# A minibinder against a Sphingomonas acyl-CoA thioesterase

The starting design was an 80-residue minibinder that laid one strand along an exposed strand of its target, an acyl-CoA thioesterase from Sphingomonas, and rested a helix on the neighbouring surface. All structures and outcomes here came from computation, so they describe predicted binding rather than measured affinity.

Target sequence: MTNETITGDKMASDAGLRLAHYPYHYTTALRQSDSRGNGHVANGKLAALADDAREDVHTKIMGDRMAGHALHIVESNFRFLHEVTYPGSLIIGVGIEEIGNSSLREVLGFFRDDRCYVFSRLVIVKTAGGRSAPLTSEERARAEAFLVRR

Starting design: FLDRVLRRFQSDEDLEDFRVEVEEEGPGVWVVFVFDRENDELLARMTIRIRDDGSQTLHFFNNDLDDAVMYALIDFVSDN

Predicted complex (target, then binder):
Amino acid sequence: MTNETITGDKMASDAGLRLAHYPYHYTTALRQSDSRGNGHVANGKLAALADDAREDVHTKIMGDRMAGHALHIVESNFRFLHEVTYPGSLIIGVGIEEIGNSSLREVLGFFRDDRCYVFSRLVIVKTAGGRSAPLTSEERARAEAFLVRR
Amino acid sequence: FLDRVLRRFQSDEDLEDFRVEVEEEGPGVWVVFVFDRENDELLARMTIRIRDDGSQTLHFFNNDLDDAVMYALIDFVSDN
Repeated sequence: MTNETITGDKMASDAGLRLAHYPYHYTTALRQSDSRGNGHVANGKLAALADDAREDVHTKIMGDRMAGHALHIVESNFRFLHEVTYPGSLIIGVGIEEIGNSSLREVLGFFRDDRCYVFSRLVIVKTAGGRSAPLTSEERARAEAFLVRR
Repeated sequence: FLDRVLRRFQSDEDLEDFRVEVEEEGPGVWVVFVFDRENDELLARMTIRIRDDGSQTLHFFNNDLDDAVMYALIDFVSDN
């Protein structure tokens, strides 16, 4: 199989490759420590920046009670489309594609100058005591505010 | 690819608790298995596809690997 659900060759019709698809936008300025000596930002650093972008969304959904439960990344897919360079900034779009019983399917896009550089999907599971735990009705309702647009 | 990944795993102190195996599943398609060095439990599996246009797709299944280690592994397998 050579095609993913969202590809770069259908940019005009592919909602995930446009920033407007995402209800939450996180802006971050890159630092020299994010790059190698050649000015390129390593892919692992880009993946780690996604944690910062998702943190506020997770807090808004789960609230301060996160001390009693954890969120665990059980699966992730990254498509690194173009190399990101220092200096400059990125806008990371964050959204939810699907709200499961104890899980969220999250999507992210990394943008500069209206171009998507990285697209990612993750499956996140809520756990308590080392076991999956269902989302409460309140958590589910708050998560609905972050559902991606078509 | 294989030699570079294995050498980086051998030289990185953050990864010394892990053992990796790398297999080629096809042209430009690699699978990296990450094991706990002491008990040989499989902690994670990554599939990397290097596309003809230079872009990369990485699919990560995480059984029990810390996020920070996961990000370091992404660096090692995707950094050329």

On the binder's fourth strand, Q56, L58, F60 and N62 made backbone hydrogen bonds with target F80, F78, S76 and V74, respectively. On its second helix, Y71 lay against target A47, A48 and D51, while I74 sat among target N43, G44, F78 and F80. Binder D75, S78 and D79 added polar contacts with target G44, N43 and R36.

Each round mutated the reference, meaning the best design so far, and was compared with it. Mutations were carried forward only where stated.

## The paired strands and the adjoining helix

Round 1 combined Q56E, L58E, F60L and N63R, and was predicted to bind more weakly. The pairing slipped by one residue, with binder S55, T57 and H59 taking over the backbone bonds to target F80, F78 and S76. Where L58 had covered target F80, E58 ended up near the like charge of target E75. A carboxylate probably suited this aromatic patch poorly, though it was not tested alone.

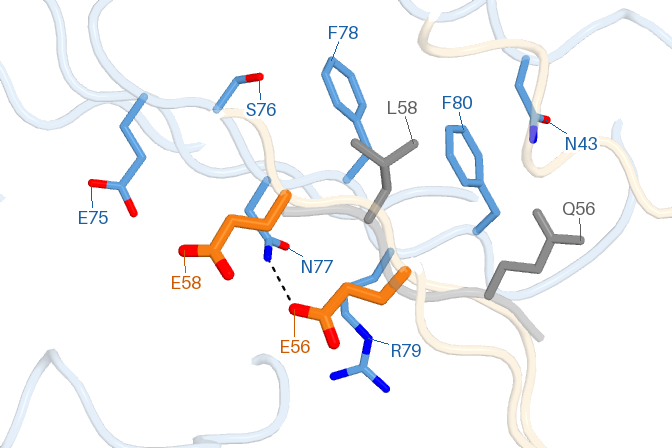
Q56E and L58E near target E75, N77, R79 and F80, with old side chains in gray, new ones in orange and target residues in blue. These views use one predicted model apiece and draw its polar contacts as dashes; the discussion ignores those that don't recur across predictions.

In round 2, T57D and Y71R left predicted binding about the same. D57 formed a salt bridge with target R79, which threonine had only grazed, and R71 formed another with target D51. However, the tyrosine's packing against target A47 and D51 disappeared, as did the bond from binder D75 to target G44. Gains and losses may have cancelled.

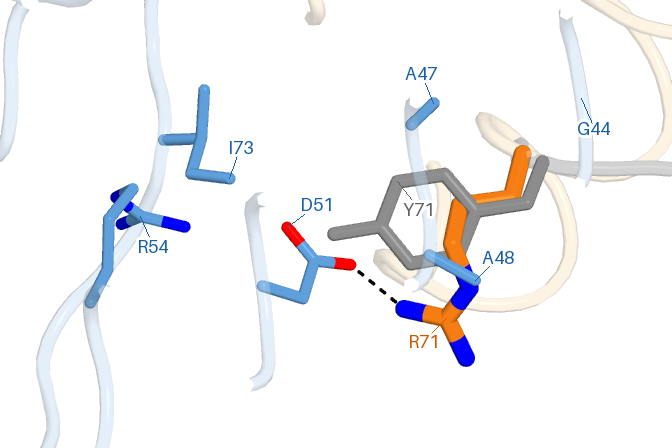
Y71R beside target A47, A48 and D51.

Round 3 introduced R8D, T57W, F60K and Y71E, and the design was predicted to bind far more weakly. The binder shifted, with W57 lying against target N43 and F80 and taking over the backbone bond to target F78. E71 kept none of the tyrosine's contacts, plausibly because an acid was a poor match for a patch of alanines and aspartate.

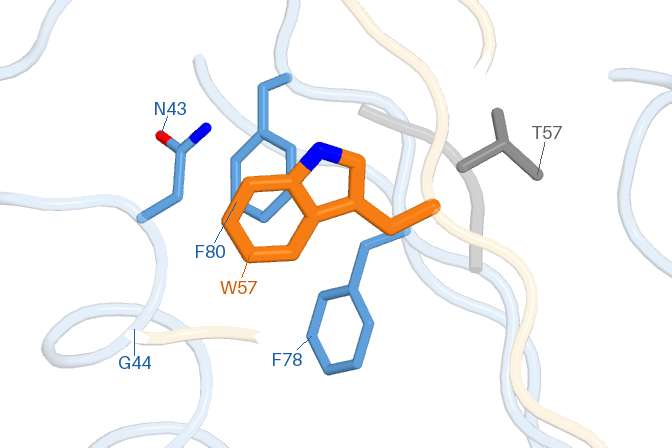
T57W near target N43, F78 and F80, with the old binder laid onto the new pose.

## Around target R36, N43, G44 and F80

With S55D, F60S, D75E and D79K, round 4 gave much weaker predicted binding. The longer E75 left target G44 for a salt bridge with target R36, while K79 lost the bridge that D79 had made there. Binder S78 also lost its hydrogen bond to target N43. Disruption at this end of the helix may have outweighed a new bond from S60 to target S76.

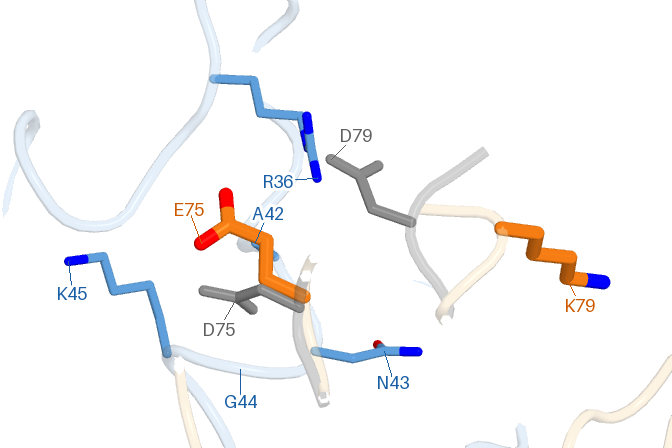
D75E and D79K near target R36, N43 and G44.

R51N, Q56G, D75S and S78G, in round 5, were also predicted to weaken binding greatly. S75 hardly reached target G44, whose backbone the aspartate had hydrogen-bonded. Both glycines made backbone bonds to the target, but their flexibility could have loosened the strand and the helix end.

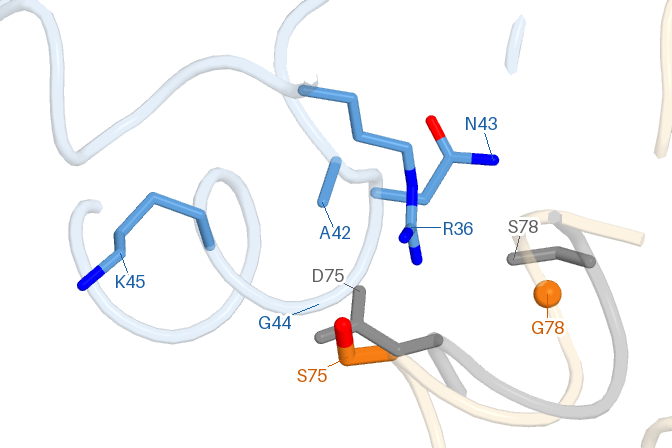
D75S and S78G beside target A42, N43 and G44.

Round 6 paired L58V with N63I, with little change in predicted binding. Valine kept the backbone bond to target F78 but gave up leucine's contact with target F80, suggesting that a smaller hydrophobic residue sufficed. Binder position 63 only brushed target H72 with either side chain.

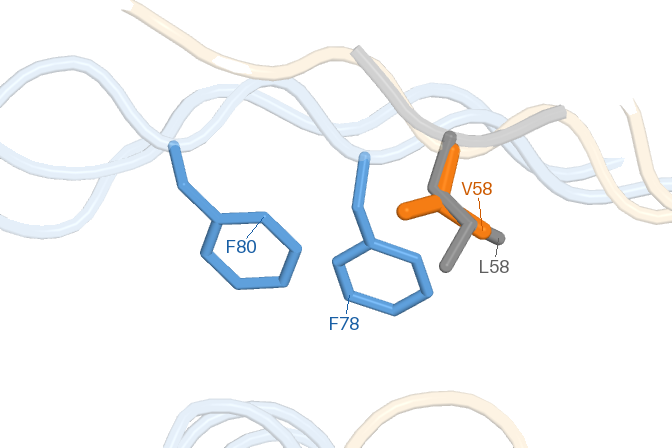
L58V beside target F78 and F80.

Round 7 tried N63I with D75N and was predicted to bind more weakly. N75 still touched target G44 but no longer bonded to its backbone, and binder S78 lost its bond to target N43. Since N63I had been tolerated in round 6, D75N was the likelier cause. A carboxylate generally accepts a hydrogen bond from a backbone NH more strongly than a neutral amide does.

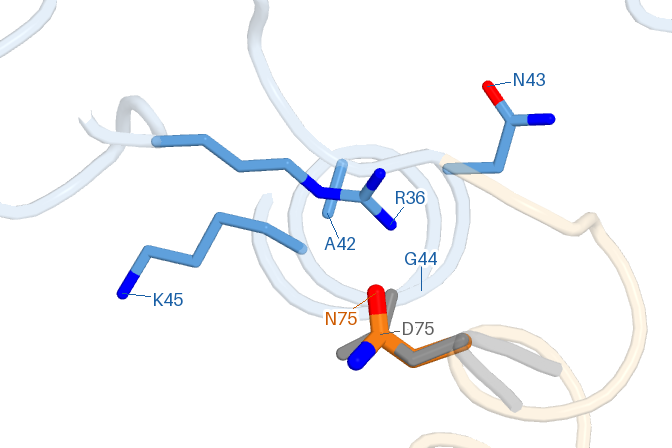
D75N near target R36, N43 and G44.

## Target N77, R79 and the helical face

The round 8 design, carrying R51F, T57D, L58V and N63I, was predicted to bind more tightly and became the reference. F51 lay against target R79 without the repulsion between two arginines. D57 also packed against target R79, and both D57 and the backbone of V58 hydrogen-bonded to target N77. The other three mutations had appeared in neutral rounds, which pointed to R51F, perhaps together with T57D, although no variant isolated it.

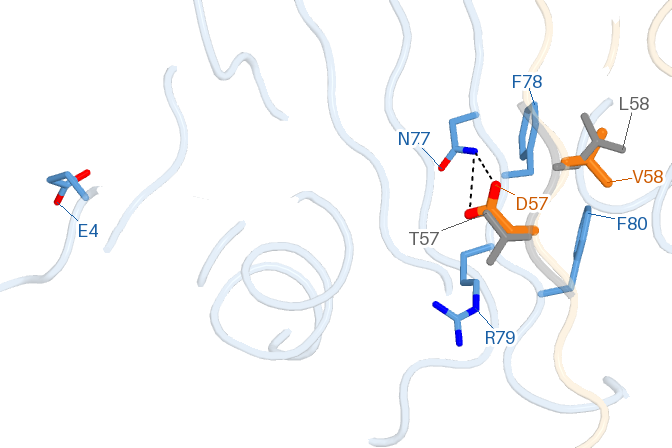
L58V and T57D along target N77, F78, R79 and F80.

Q56I and D57N made no clear difference to predicted binding in round 9. I56 preserved the backbone bond to target F80. N57 retained the contacts with target N77 and R79 and added a bond to the backbone of target G8, so a negative charge seemed dispensable here.

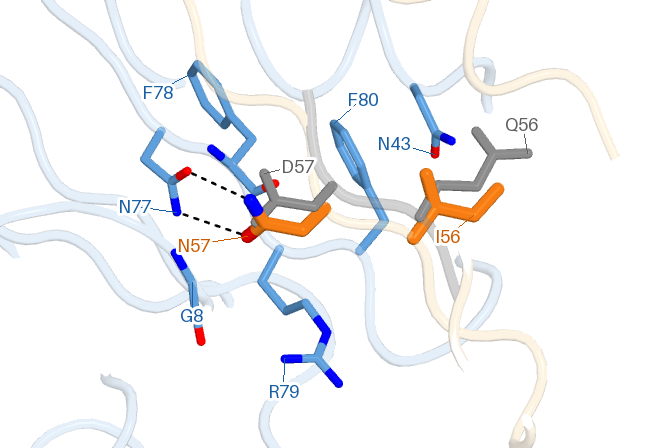
D57N and Q56I near target G8, N77, R79 and F80.

Round 10, with Y71R and I74L, was predicted to bind about as well as the reference. R71 lay across target A47 and A48 and replaced the hydrogen bond to target D51 with a salt bridge. L74 still met target N43, F78 and F80. Each apparently did much the same job as its predecessor.

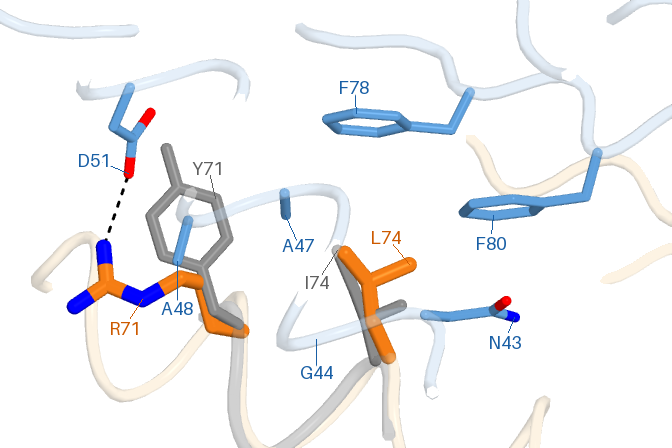
Y71R and I74L against target A47, A48, D51, F78 and F80.

For round 11, S55T, Q56L, Y71F and I74K gave a design predicted to bind much more weakly. The binder moved, K74 paired with target D51 instead of filling the site beside target F78 and F80, and F71 had no lasting contact. The cost of burying a charge where isoleucine had sat may have driven the rearrangement.

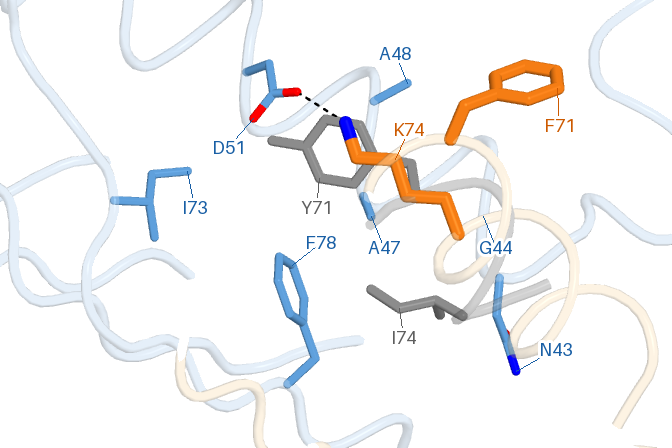
I74K and Y71F near target A47, A48, D51 and F78.

## Target S76 and the surrounding polar contacts

Round 12 brought R8D and F60N, and the design was predicted to bind more tightly, so both passed into the reference. N60 kept the backbone pairing with target S76 and added a side-chain hydrogen bond to it, which phenylalanine could not offer. Binder position 8 had no stable target contact before or after. F60N was thus the more direct explanation, though a longer-range charge effect remained possible.

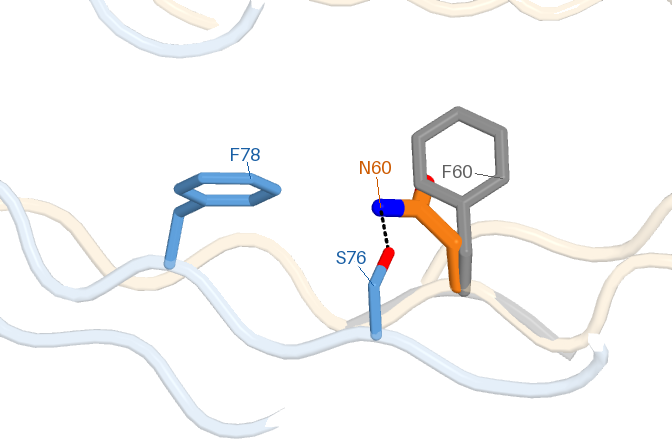
F60N beside target S76 and F78.

In round 13, F51R, S55T, N62S and D75L sharply weakened predicted binding. R51 restored the like charge beside target R79, S62 lost the bond to the backbone of target I73, and L75 could not supply aspartate's bond to target G44. Any of these could have contributed.

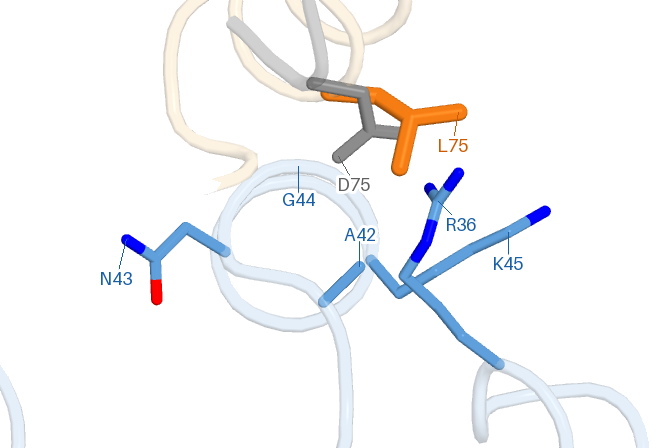
D75L near target A42, N43 and G44.

Round 14 tested H59K and Y71F, and was predicted to bind more weakly. Most packing survived, but the hydrogen bonds from H59 to target E75 and from Y71 to target D51 were lost. Lysine formed no salt bridge in exchange, despite its complementary charge. Packing alone seemed insufficient beside these acids, although the two losses could not be separated.

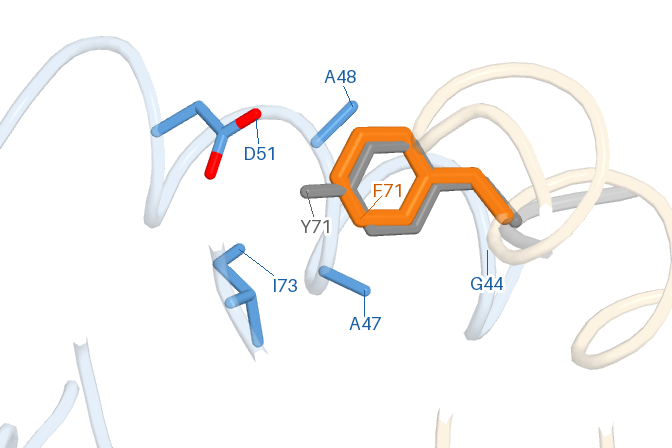
Y71F against target A47, A48 and D51.

Much weaker binding was predicted for R49S, Q56N, D57G and N60Q in round 15. G57 lost the bond to target N77 and the packing against target R79, and glycine may also have destabilised the strand. Q60 still bonded to target S76, N56 remained paired with target F80, and binder position 49 stayed out of contact, leaving D57G the leading suspect.

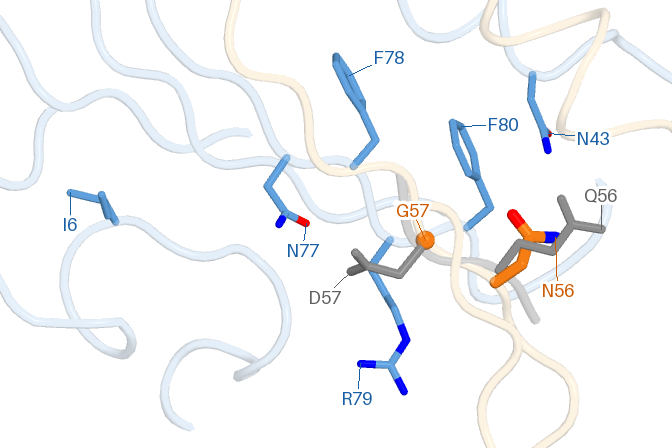
Q56N and D57G along target N77, F78, R79 and F80.

Round 16 combined N60F with Y71R and was predicted to bind more weakly. F60 gave up the side-chain bond to target S76, while R71 again formed a salt bridge with target D51. Because Y71R had been tolerated in rounds 2 and 10, the result supported a contribution from N60.

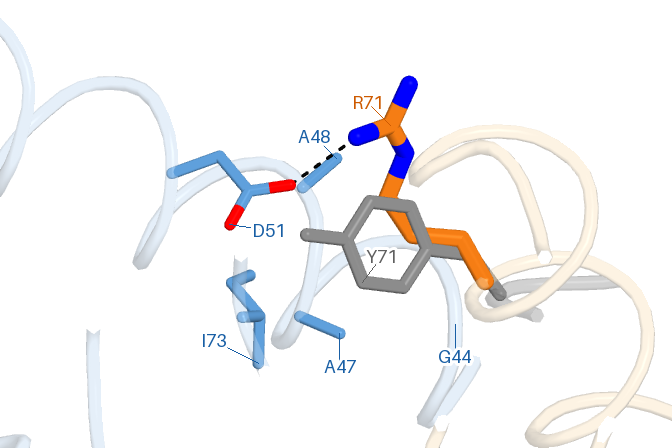
Y71R near target G44, A47, A48 and D51.

## The whole interface

The best design came from round 12 and was predicted to bind more tightly than the start, with a confidently modelled interface. It carried R8D, R51F, T57D, L58V, F60N and N63I.

Final design: FLDRVLRDFQSDEDLEDFRVEVEEEGPGVWVVFVFDRENDELLARMTIRIFDDGSQDVHNFNIDLDDAVMYALIDFVSDN

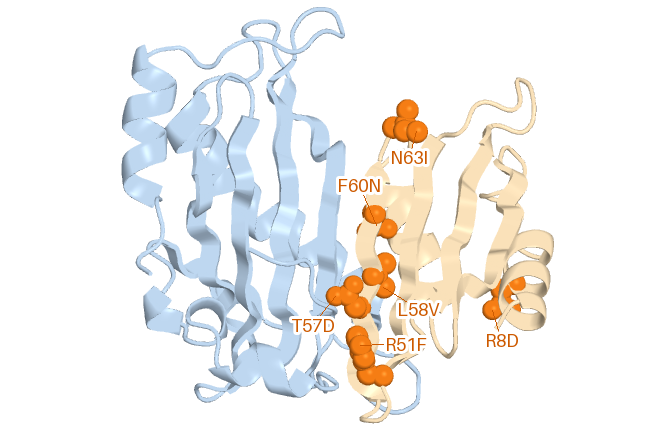
The final complex, with the target in pale blue, the binder in pale orange and side chains that differ from the start as orange spheres.

The predictions favored a binder strand paired in register with target V74 to F80 through positions 56, 58, 60 and 62. Along it, they favored aspartate or asparagine at 57 for target N77, valine or leucine at 58, histidine at 59 for target E75, and asparagine at 60 and 62 for target S76 and I73. Serine and glutamine at 60 also bonded to target S76, but appeared only in combinations predicted to bind far more weakly. Beside target R79, the preferred designs had phenylalanine rather than arginine at 51.

On the binder helix, the predictions favored tyrosine or arginine at 71, able both to pack and to bond with target D51, and isoleucine or leucine at 74. Aspartate at 75 was the only residue tried that bonded to the backbone of target G44, with binder S78 and D79 engaging target N43 and R36 nearby. The features to avoid, each seen alongside other mutations, were charges at 58 or 74, an acid or phenylalanine at 71, glycine in the pairing strand, and any replacement of D75.